# Mutations at the interface of an antibody Fv with human FDXACB1

A lysine in a loop of the target, ringed by aspartates of the starting antibody, was the most distinctive residue of this site. The target was human ferredoxin-fold anticodon-binding domain-containing protein 1 (FDXACB1).

Target sequence: LYPPCYVHDVSFWIDQKKGFDELEFHTVARAVSQDTIISIQFLSRFQHPKTQQVSLCYRLTYQTCDKALTQQQVASMQSQFRKEIQQHLYVIPR

Starting Fv: VH: QVQLVQSGAEVKKPGATVKISCKVSGYTFTDYFMHWVQQAPGKGLEWMGRIDPDDGTTRYDPKFQGRVTITADTSTDTAYMELSSLRSEDTAVYYCARDYIPDEEYWRYFDYWGQGTLVTVSS VL: DIVMTQSPDSLAVSLGERATINCKSSQSVLYMPDNKNYLAWYQQKPGQPPKLLIYYASTRESGVPDRFSGSGSGTDFTLTISSLQAEDVAVYYCQQYYGHPTFGQGTKLEQL

In silico complex, binder last:
């Protein structure tokens, strides 16, 4: 039995004065997904040439060993994760 | 020249509250976070919390959550740390420390420190 | 919390000799977006506050003598004093700032 694997990227603008707490980012991901996110990979950093705002992009891999995930369940987790990081990490999702 | 000047030593009884001040000069107070660090006798350094003086937002170490209150008065360029329900194990030197401003760092290292304030809690 | 463990707890080194202090974190302090290790070293002499020596694991703070150097990556870090001088007798602390700041327990450096 090989449960499906879902990959979703998340990108967001950070608050450069308050900074980005990458450790808390991982904590929020684990909490929202109940450990369904098995991998979090940093992809890129972008600084907007005009505004100087910085955005970060991470890749999230969702998978379980013992229950089937649906695309709708993962989409719901991803949506909630975007809300939670905005609230707790001072980011603006893109 | 950056200076952080703390209030003087205090002797308190268990259950009391202490409020330590940290007056800054030589830089723009609202541009940098202010942190508070405890050093018990013969022990290492423990971070207590921080404040952004620009908007008053704070964050505390869970170990001190509920007993520590950090505030800032931008009219006098002074930060304060208040620790309530004092215990004998709170006997320590308390430091204010400025973090280095930032590219995109969330937590930072401390480039300037106050001289320290000894608080003794004894019955 | 990220636990910082220093070794040794104390050491004695003759003037002019090399001193080496190790620091280990319970998890990586490498911040992926800038690829820098969020680790600092401080020196503290009796009756004084800590003084910043090194940040980003290996970058010397302005005014810190060249004999102080930092190295390491991820979870294992080292502070080296290449030729000990009398004024270097102090307690040394590592500190991570990847998450909530935490400090090592300190290493007391004494003159033999």
């Amino acid at each position: 039995l090989y449960p499906p694997c879902y990959v979703h990227d998340v990108s967001f603008w950070i608050d450069q004065k308050k900074g980005f707490d990458e450790l808390e980012f991982h904590t929020v991901a684990r909490a929202v997904s109940q450990d369904t996110i098995i991998s979090i990979q940093f992809l890129s950093r972008f600084q907007h040439p005009k505004t100087q705002q910085v955005s970060l992009c991470y890749r999230l891999t969702y998978q379980t060993c013992d229950k089937a995930l649906t695309q709708q369940q993962v989409a719901s987790m991803q949506s909630q994760f975007r809300k939670e990081i905005q609230q707790h990490l001072y980011v603006i999702p893109r | 020249q950056v200076q952080l000047v703390q209030s003087g030593a205090e002797v308190k009884k268990p259950g009391a509250t202490v409020k330590i001040s940290c007056k800054v000069s030589g830089y723009t107070f609202t541009d940098y976070f202010m942190h508070w660090v405890q050093q018990a006798p013969g022990k290492g350094l423990e971070w207590m919390g921080r404040i952004d003086p620009d908007d008053g937002t704070t964050r505390y170490d869970p170990k001190f959550q509920g007993r520590v209150t950090i505030t800032a008065d931008t009219s006098t360029d002074t930060a304060y740390m208040e620790l309530s329900s004092l215990r004998s194990e709170d006997t320590a030197v308390y430091y204010c420390a400025r973090d280095y401003i930032p590219d995109e760092e969330y937590w930072r290292y401390f480039d300037y420190w106050g001289q320290g304030t000894l608080v003794t809690v004894s019955s | 919390d990220i636990v910082m463990t220093q070794s040794p707890d104390s050491l004695a080194v003759s003037l002019g000799e090399r001193a080496t202090i190790n620091c280990k974190s319970s998890q990586s302090v490498l911040y992926m977006p800038d690829n820098k290790n969020y680790l600092a070293w401080y020196q503290q002499k009796p009756g004084q506050p800590p003084k910043l020596l090194i940040y980003y694991a290996s970058t010397r703070e302005s005014g810190v003598p060249d004999r102080f150097s930092g190295s390491g990556s991820g979870t294992d870090f080292t502070l080296t004093i290449s030729s000990l001088q009398a004024e270097d007798v102090a307690v040394y602390y590592c500190q991570q700032y990847y998450g909530h700041p935490t400090f090592g327990q300190g290493t007391k450096l004494e003159q033999l």

Every structure and binding outcome here came from computation rather than experiment. Binder residues are marked HC (heavy chain) or LC (light chain), and unmarked residues belong to the target. Numbering is sequential along each chain and follows no antibody scheme. Each variant was compared with the reference, the best design up to that point.

## 1. LC M32Q + LC P33N

In CDR-L1, LC Met32 rested on Phe42, and LC Pro33 lay against Phe42 and Leu56, both in target strands. In essence, the pair of mutations pushed predicted binding sharply downward. No reliable binding pose emerged. Polar amides probably suited this hydrophobic patch poorly, and losing proline may have loosened the loop, but the effects were not separated.

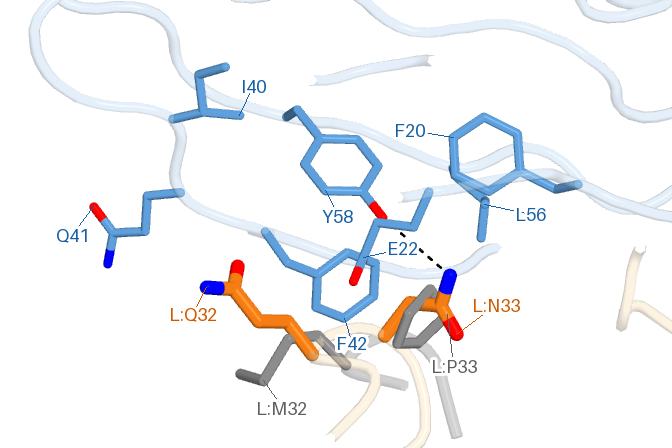
LC M32Q + LC P33N near Phe20, Glu22, Phe42 and Leu56, with old side chains gray, new ones orange and target residues blue. Throughout, dashed lines are the polar contacts of just the one model drawn; the discussion ignores those that don't recur across predictions.

## 2. HC D54W + LC M32S

HC Asp54 in CDR-H2 formed a salt bridge with Lys17, while LC Met32 contacted Phe42. Compared with the reference, this variant produced much looser predicted binding. The Fv could not be placed with confidence. Loss of the charge pair, loss of nonpolar packing or the bulk of tryptophan could each have contributed.

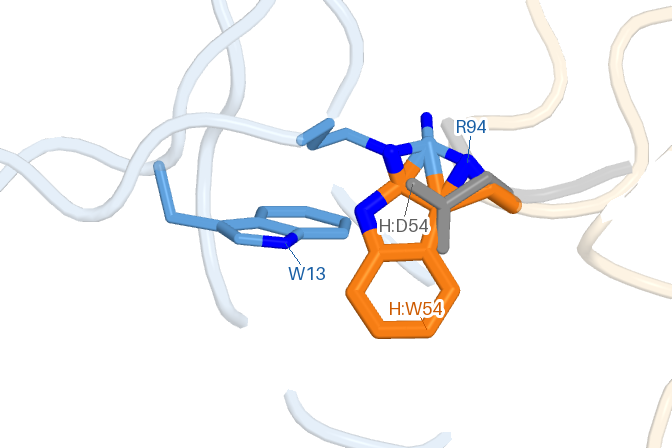
HC D54W with Trp13 and Arg94, the old binder overlaid on the new pose.

## 3. LC M32F

Phenylalanine alone replaced LC Met32, the neighbour of Phe42. When this mutation was made, modelled binding went down steeply. The pose was uncertain, so no ring stacking could be inferred. A rigid benzyl group may have fitted poorly where methionine could bend.

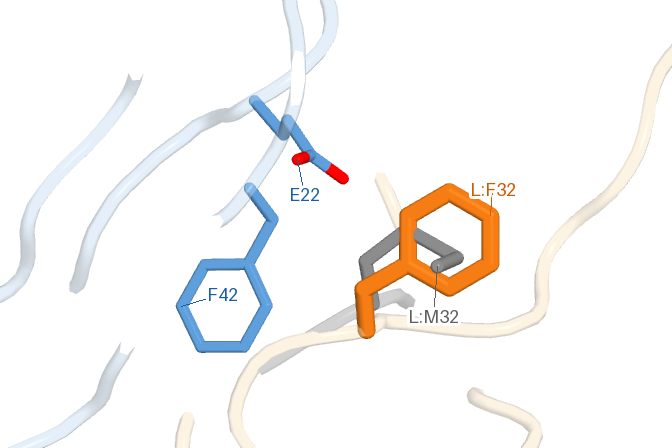
LC M32F beside Glu22 and Phe42.

## 4. HC T57E + LC M32H

HC Thr57 in CDR-H2 was hydrogen-bonded to Lys18, and LC Met32 lay against Phe42. If tested, this variant was expected to come out far ahead of the reference, and both mutations were carried forward.

HC Glu57 formed a salt bridge with Lys18 and met Tyr90 through packing and a hydrogen bond. LC His32 kept the Phe42 contact and engaged the helical Glu22 through packing and both side-chain and backbone hydrogen bonds. Elsewhere, HC Glu105 paired with Arg45 and LC Tyr31 bonded to the Phe20 backbone, while hydrogen bonds from HC Glu104 to Phe20 and HC Trp107 to Asp21 disappeared. Added negative charge beside lysine and a compact, polar ring beside glutamate were both plausible benefits, though neither was isolated.

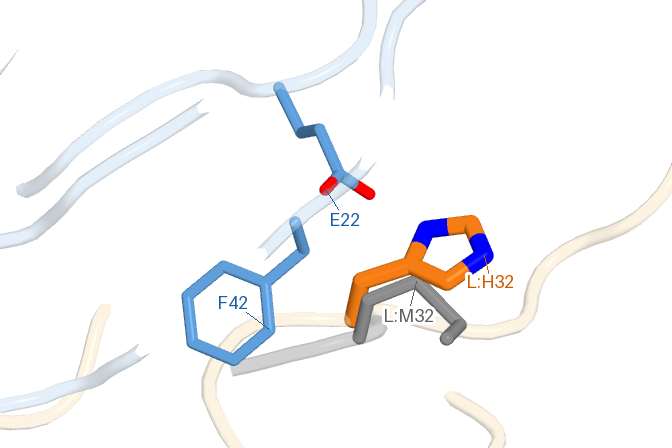
LC M32H beside Glu22 and Phe42.

## 5. HC D55N

HC Asp55 in CDR-H2 was salt-bridged to Lys18. Put simply, exchanging it for asparagine drove predicted binding far downward. No dependable pose remained. Because asparagine has nearly the same shape, the result suggested that negative charge mattered at this position.

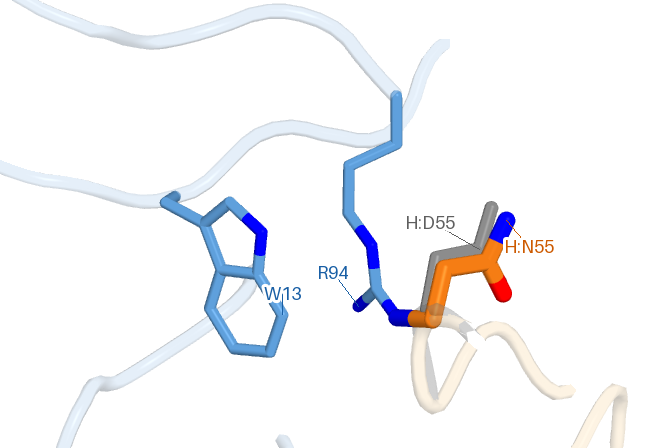
HC D55N with Trp13 and Arg94, the old binder overlaid on the new pose.

## 6. HC E57T + HC Y106P

HC Glu57 engaged Lys18 and Tyr90, while HC Tyr106 in CDR-H3 lay along Gly19, Phe20 and Asp21. Relative to the reference, the mutations gave much looser computed binding. The arrangement of the complex was unresolved. Restoring threonine removed a charge, and proline removed both an aromatic ring and a backbone hydrogen-bond donor, so either could have been responsible.

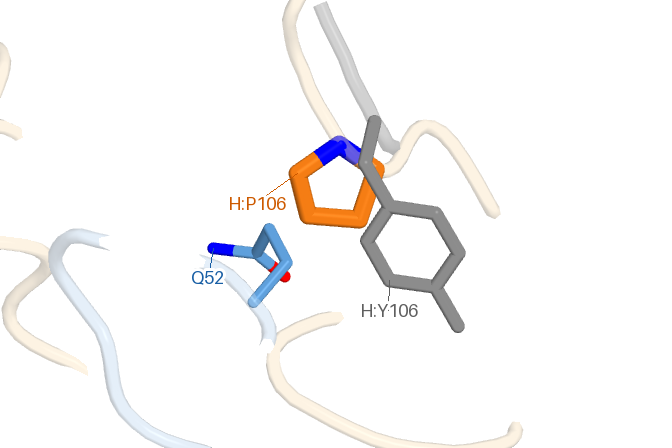
HC Y106P with Gln52, the old binder overlaid on the new pose.

## 7. HC E104I

In the reference, HC Glu104 of CDR-H3 formed a salt bridge with Arg45. With isoleucine in its place, predicted binding went up greatly, and this variant became the reference.

HC Ile104 packed against the strand residues Ile14 and Arg45 and restored the backbone hydrogen bond with Phe20. HC Asp103 now paired with Arg45, which HC Glu105 released. HC Tyr106 reached Tyr90, and HC Trp107 regained its bond to Asp21. A branched hydrocarbon probably suited Ile14 and the aliphatic stem of Arg45 better than a carboxylate did, especially with a neighbouring acid available to balance the arginine.

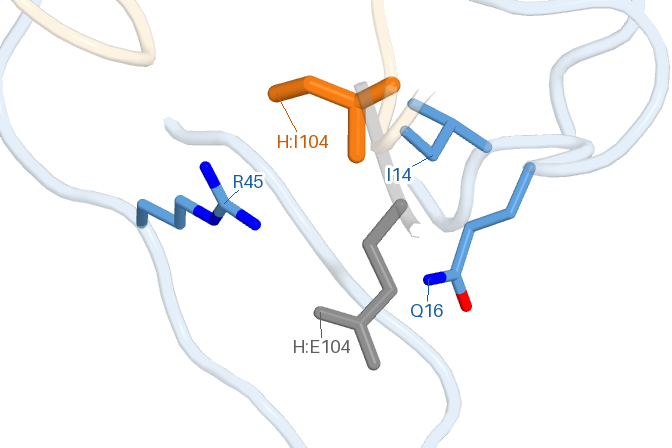
HC E104I with Ile14, Gln16 and Arg45, the old binder overlaid on the new pose.

## 8. HC D52W + HC I101L

HC Asp52 in CDR-H2 was salt-bridged to Lys18, whereas HC Ile101 in CDR-H3 had no persistent target contact. In a test, this variant was expected to finish about level with the reference, which was retained.

HC Trp52 lay against Lys17 and Lys18, and HC Leu101 remained without a stable partner. The Lys17 salt bridge passed from HC Asp54 to HC Asp31. Packing of the indole against the lysine stems may have offset the lost charge pair.

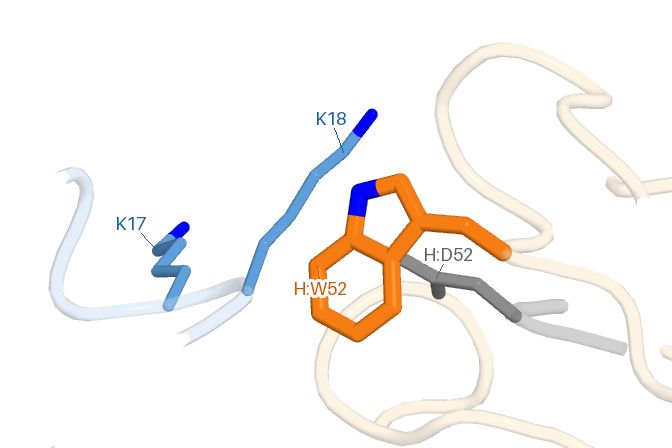
HC D52W beside Lys17 and Lys18.

## 9. HC D103Q + LC H32L

HC Asp103 paired with Arg45, and LC His32 contacted Phe42 and hydrogen-bonded to Glu22. On balance, these mutations moved predicted binding almost nowhere, and neither was kept.

HC Gln103 only grazed Gln16 and Arg45. LC Leu32 lacked the side-chain hydrogen bond but preserved the backbone bond to Glu22 and the packing against Glu22 and Phe42. HC Asp54 gained packing with Lys17, and LC Pro33 a backbone hydrogen bond to Arg45. The lost polar interactions were apparently either modest contributors or compensated.

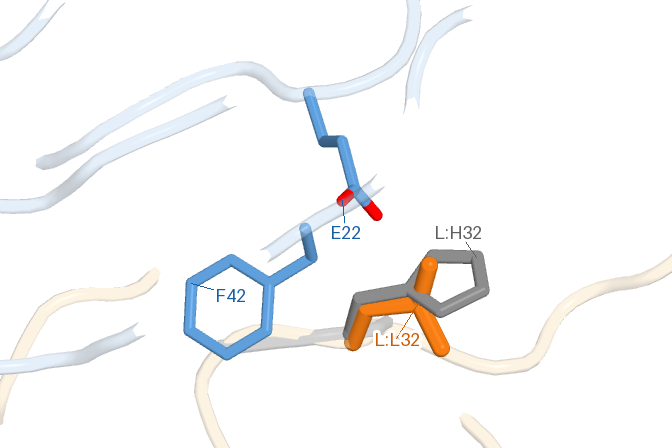
LC H32L beside Glu22 and Phe42.

## 10. HC I101Y + HC E105S

HC Ile101 made no lasting contact, and HC Glu105 merely brushed Lys18, Gly19 and Phe20. Compared with the reference, these CDR-H3 mutations produced tighter modelled binding, and both were carried forward.

HC Tyr101 packed against Gln16 and hydrogen-bonded to its backbone, while HC Ser105 stayed peripheral. HC Ile104 extended to Leu56, and backbone hydrogen bonds appeared from HC Tyr106 to Phe20 and LC Pro33 to Arg45. Tyrosine's reach and hydroxyl offered one explanation, but the smaller serine may also have let the loop settle.

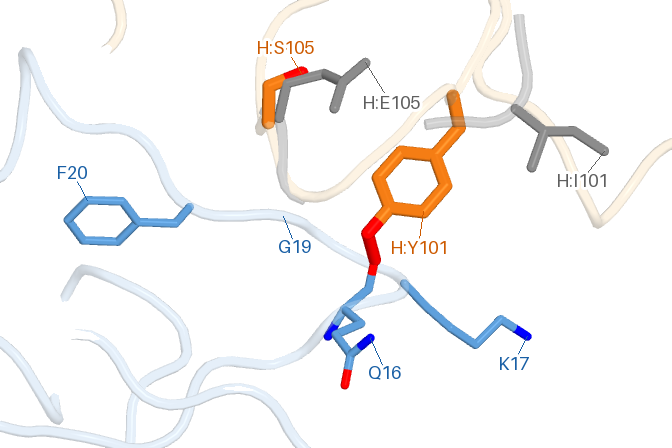
HC I101Y + HC E105S near Gln16, Lys17, Gly19 and Phe20.

## 11. LC H32W

LC His32 sat against Phe42 and Glu22, hydrogen-bonding to the latter. When tryptophan was substituted, predicted binding went down. LC Trp32 kept the packing and backbone bond but lost the side-chain bond, and LC Pro33 lost its contacts with Phe20 and Arg45. Since the leucine-containing variant had tolerated losing that side-chain bond, disturbance of the neighbouring proline by the large ring seemed the likelier cause.

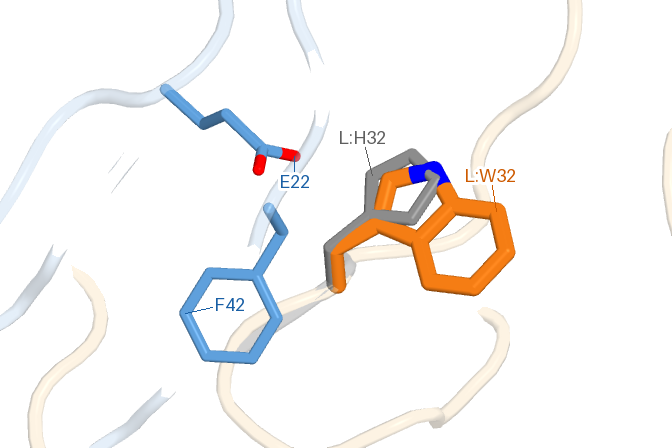
LC H32W beside Glu22 and Phe42.

## 12. HC D55Y + LC Y98W

HC Asp55 paired with Lys18, while LC Tyr98 in CDR-L3 hydrogen-bonded to Glu22 and rested on Glu22 and Leu23. If tested, the variant was expected to fall far behind the reference. No trustworthy pose was obtained. Removal of the acid might have sufficed, as with HC D55N, so the effect of LC Y98W remained unknown.

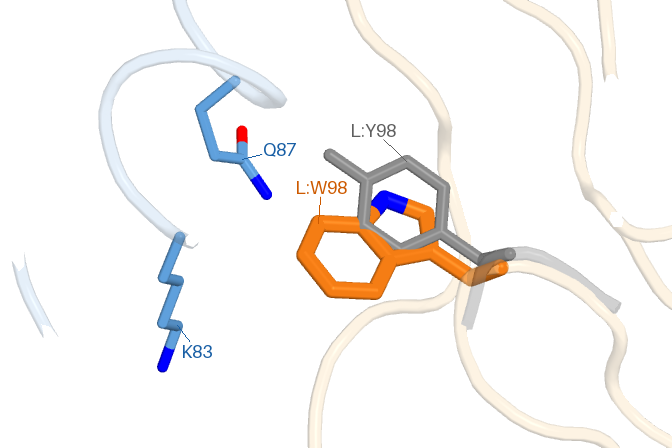
LC Y98W with Lys83 and Gln87, the old binder overlaid on the new pose.

## 13. HC D52N

This mutation neutralized HC Asp52, a salt-bridge partner of Lys18. In short, it pushed computed binding steeply downward. The binding geometry was left uncertain. Charge loss was an incomplete explanation, because the variant containing HC D52W had held level in an earlier background. Asparagine perhaps surrendered the salt bridge without supplying tryptophan's compensating surface.

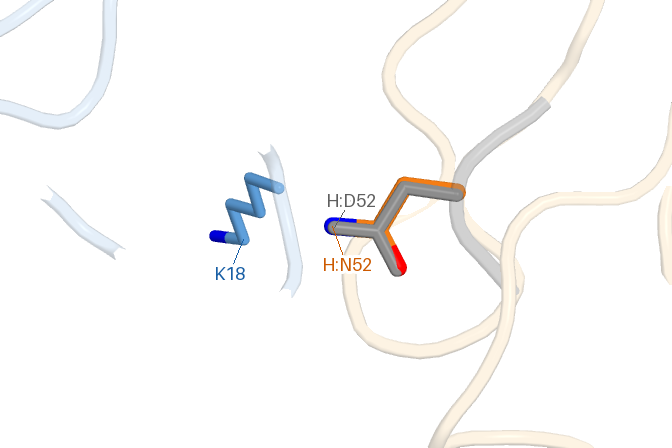
HC D52N with Lys18, the old binder overlaid on the new pose.

## 14. LC P33W

LC Pro33 nestled against Phe20, Phe42 and Leu56, with its backbone hydrogen-bonded to Arg45. Against the reference, tryptophan produced looser predicted binding.

LC Trp33 contacted Phe20, Glu22 and Phe42, but neither Leu56 nor Arg45. Hydrogen bonds from HC Trp107 to Asp21, HC Arg108 to Lys18 and LC Tyr31 to Phe20 were lost, although HC Phe33 reached Lys17 and HC Arg59 paired with Asp21. Changes across both chains suggested that the bulky ring had shifted the seating of the Fv.

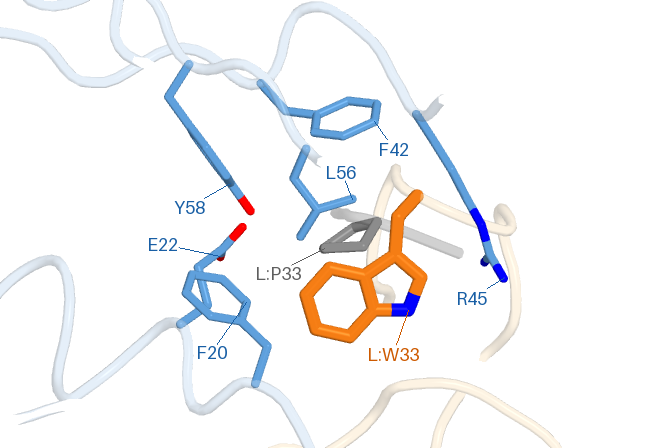
LC P33W among Phe20, Glu22, Phe42, Arg45, Leu56 and Tyr58.

## Final design and target preferences

Variant 10 was the best overall, with far stronger predicted binding than the start and a confidently modelled interface. It carried HC T57E + HC I101Y + HC E104I + HC E105S + LC M32H.

Final Fv: VH: QVQLVQSGAEVKKPGATVKISCKVSGYTFTDYFMHWVQQAPGKGLEWMGRIDPDDGETRYDPKFQGRVTITADTSTDTAYMELSSLRSEDTAVYYCARDYYPDISYWRYFDYWGQGTLVTVSS VL: DIVMTQSPDSLAVSLGERATINCKSSQSVLYHPDNKNYLAWYQQKPGQPPKLLIYYASTRESGVPDRFSGSGSGTDFTLTISSLQAEDVAVYYCQQYYGHPTFGQGTKLEQL

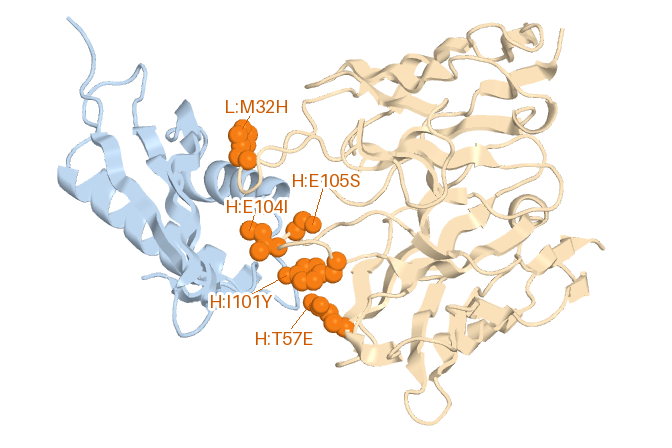
The whole final complex, with the target pale blue, the binder pale orange and side chains differing from the start as orange spheres.

The predictions favored an acidic CDR-H2, with HC Asp52, HC Asp55 and HC Glu57 around Lys18 and HC Asp54 beside Lys17. In CDR-H3, the clearest preference was for hydrophobic HC Ile104 over glutamate against Ile14, Arg45, Val54 and Leu56. HC Tyr101, introduced together with HC Ser105, joined HC Tyr106, HC Trp107 and HC Arg108 in hydrogen-bonding along the loop from Gln16 to Asp21.

On the light chain, the predictions favored a moderately sized residue between Glu22 and Phe42, such as LC His32 or possibly leucine, followed by compact LC Pro33. LC Tyr31 and LC Tyr98 covered Phe20 and the adjoining helix. The predictions disfavored large aromatics at LC positions 32 and 33, and asparagine in place of HC Asp52 or HC Asp55.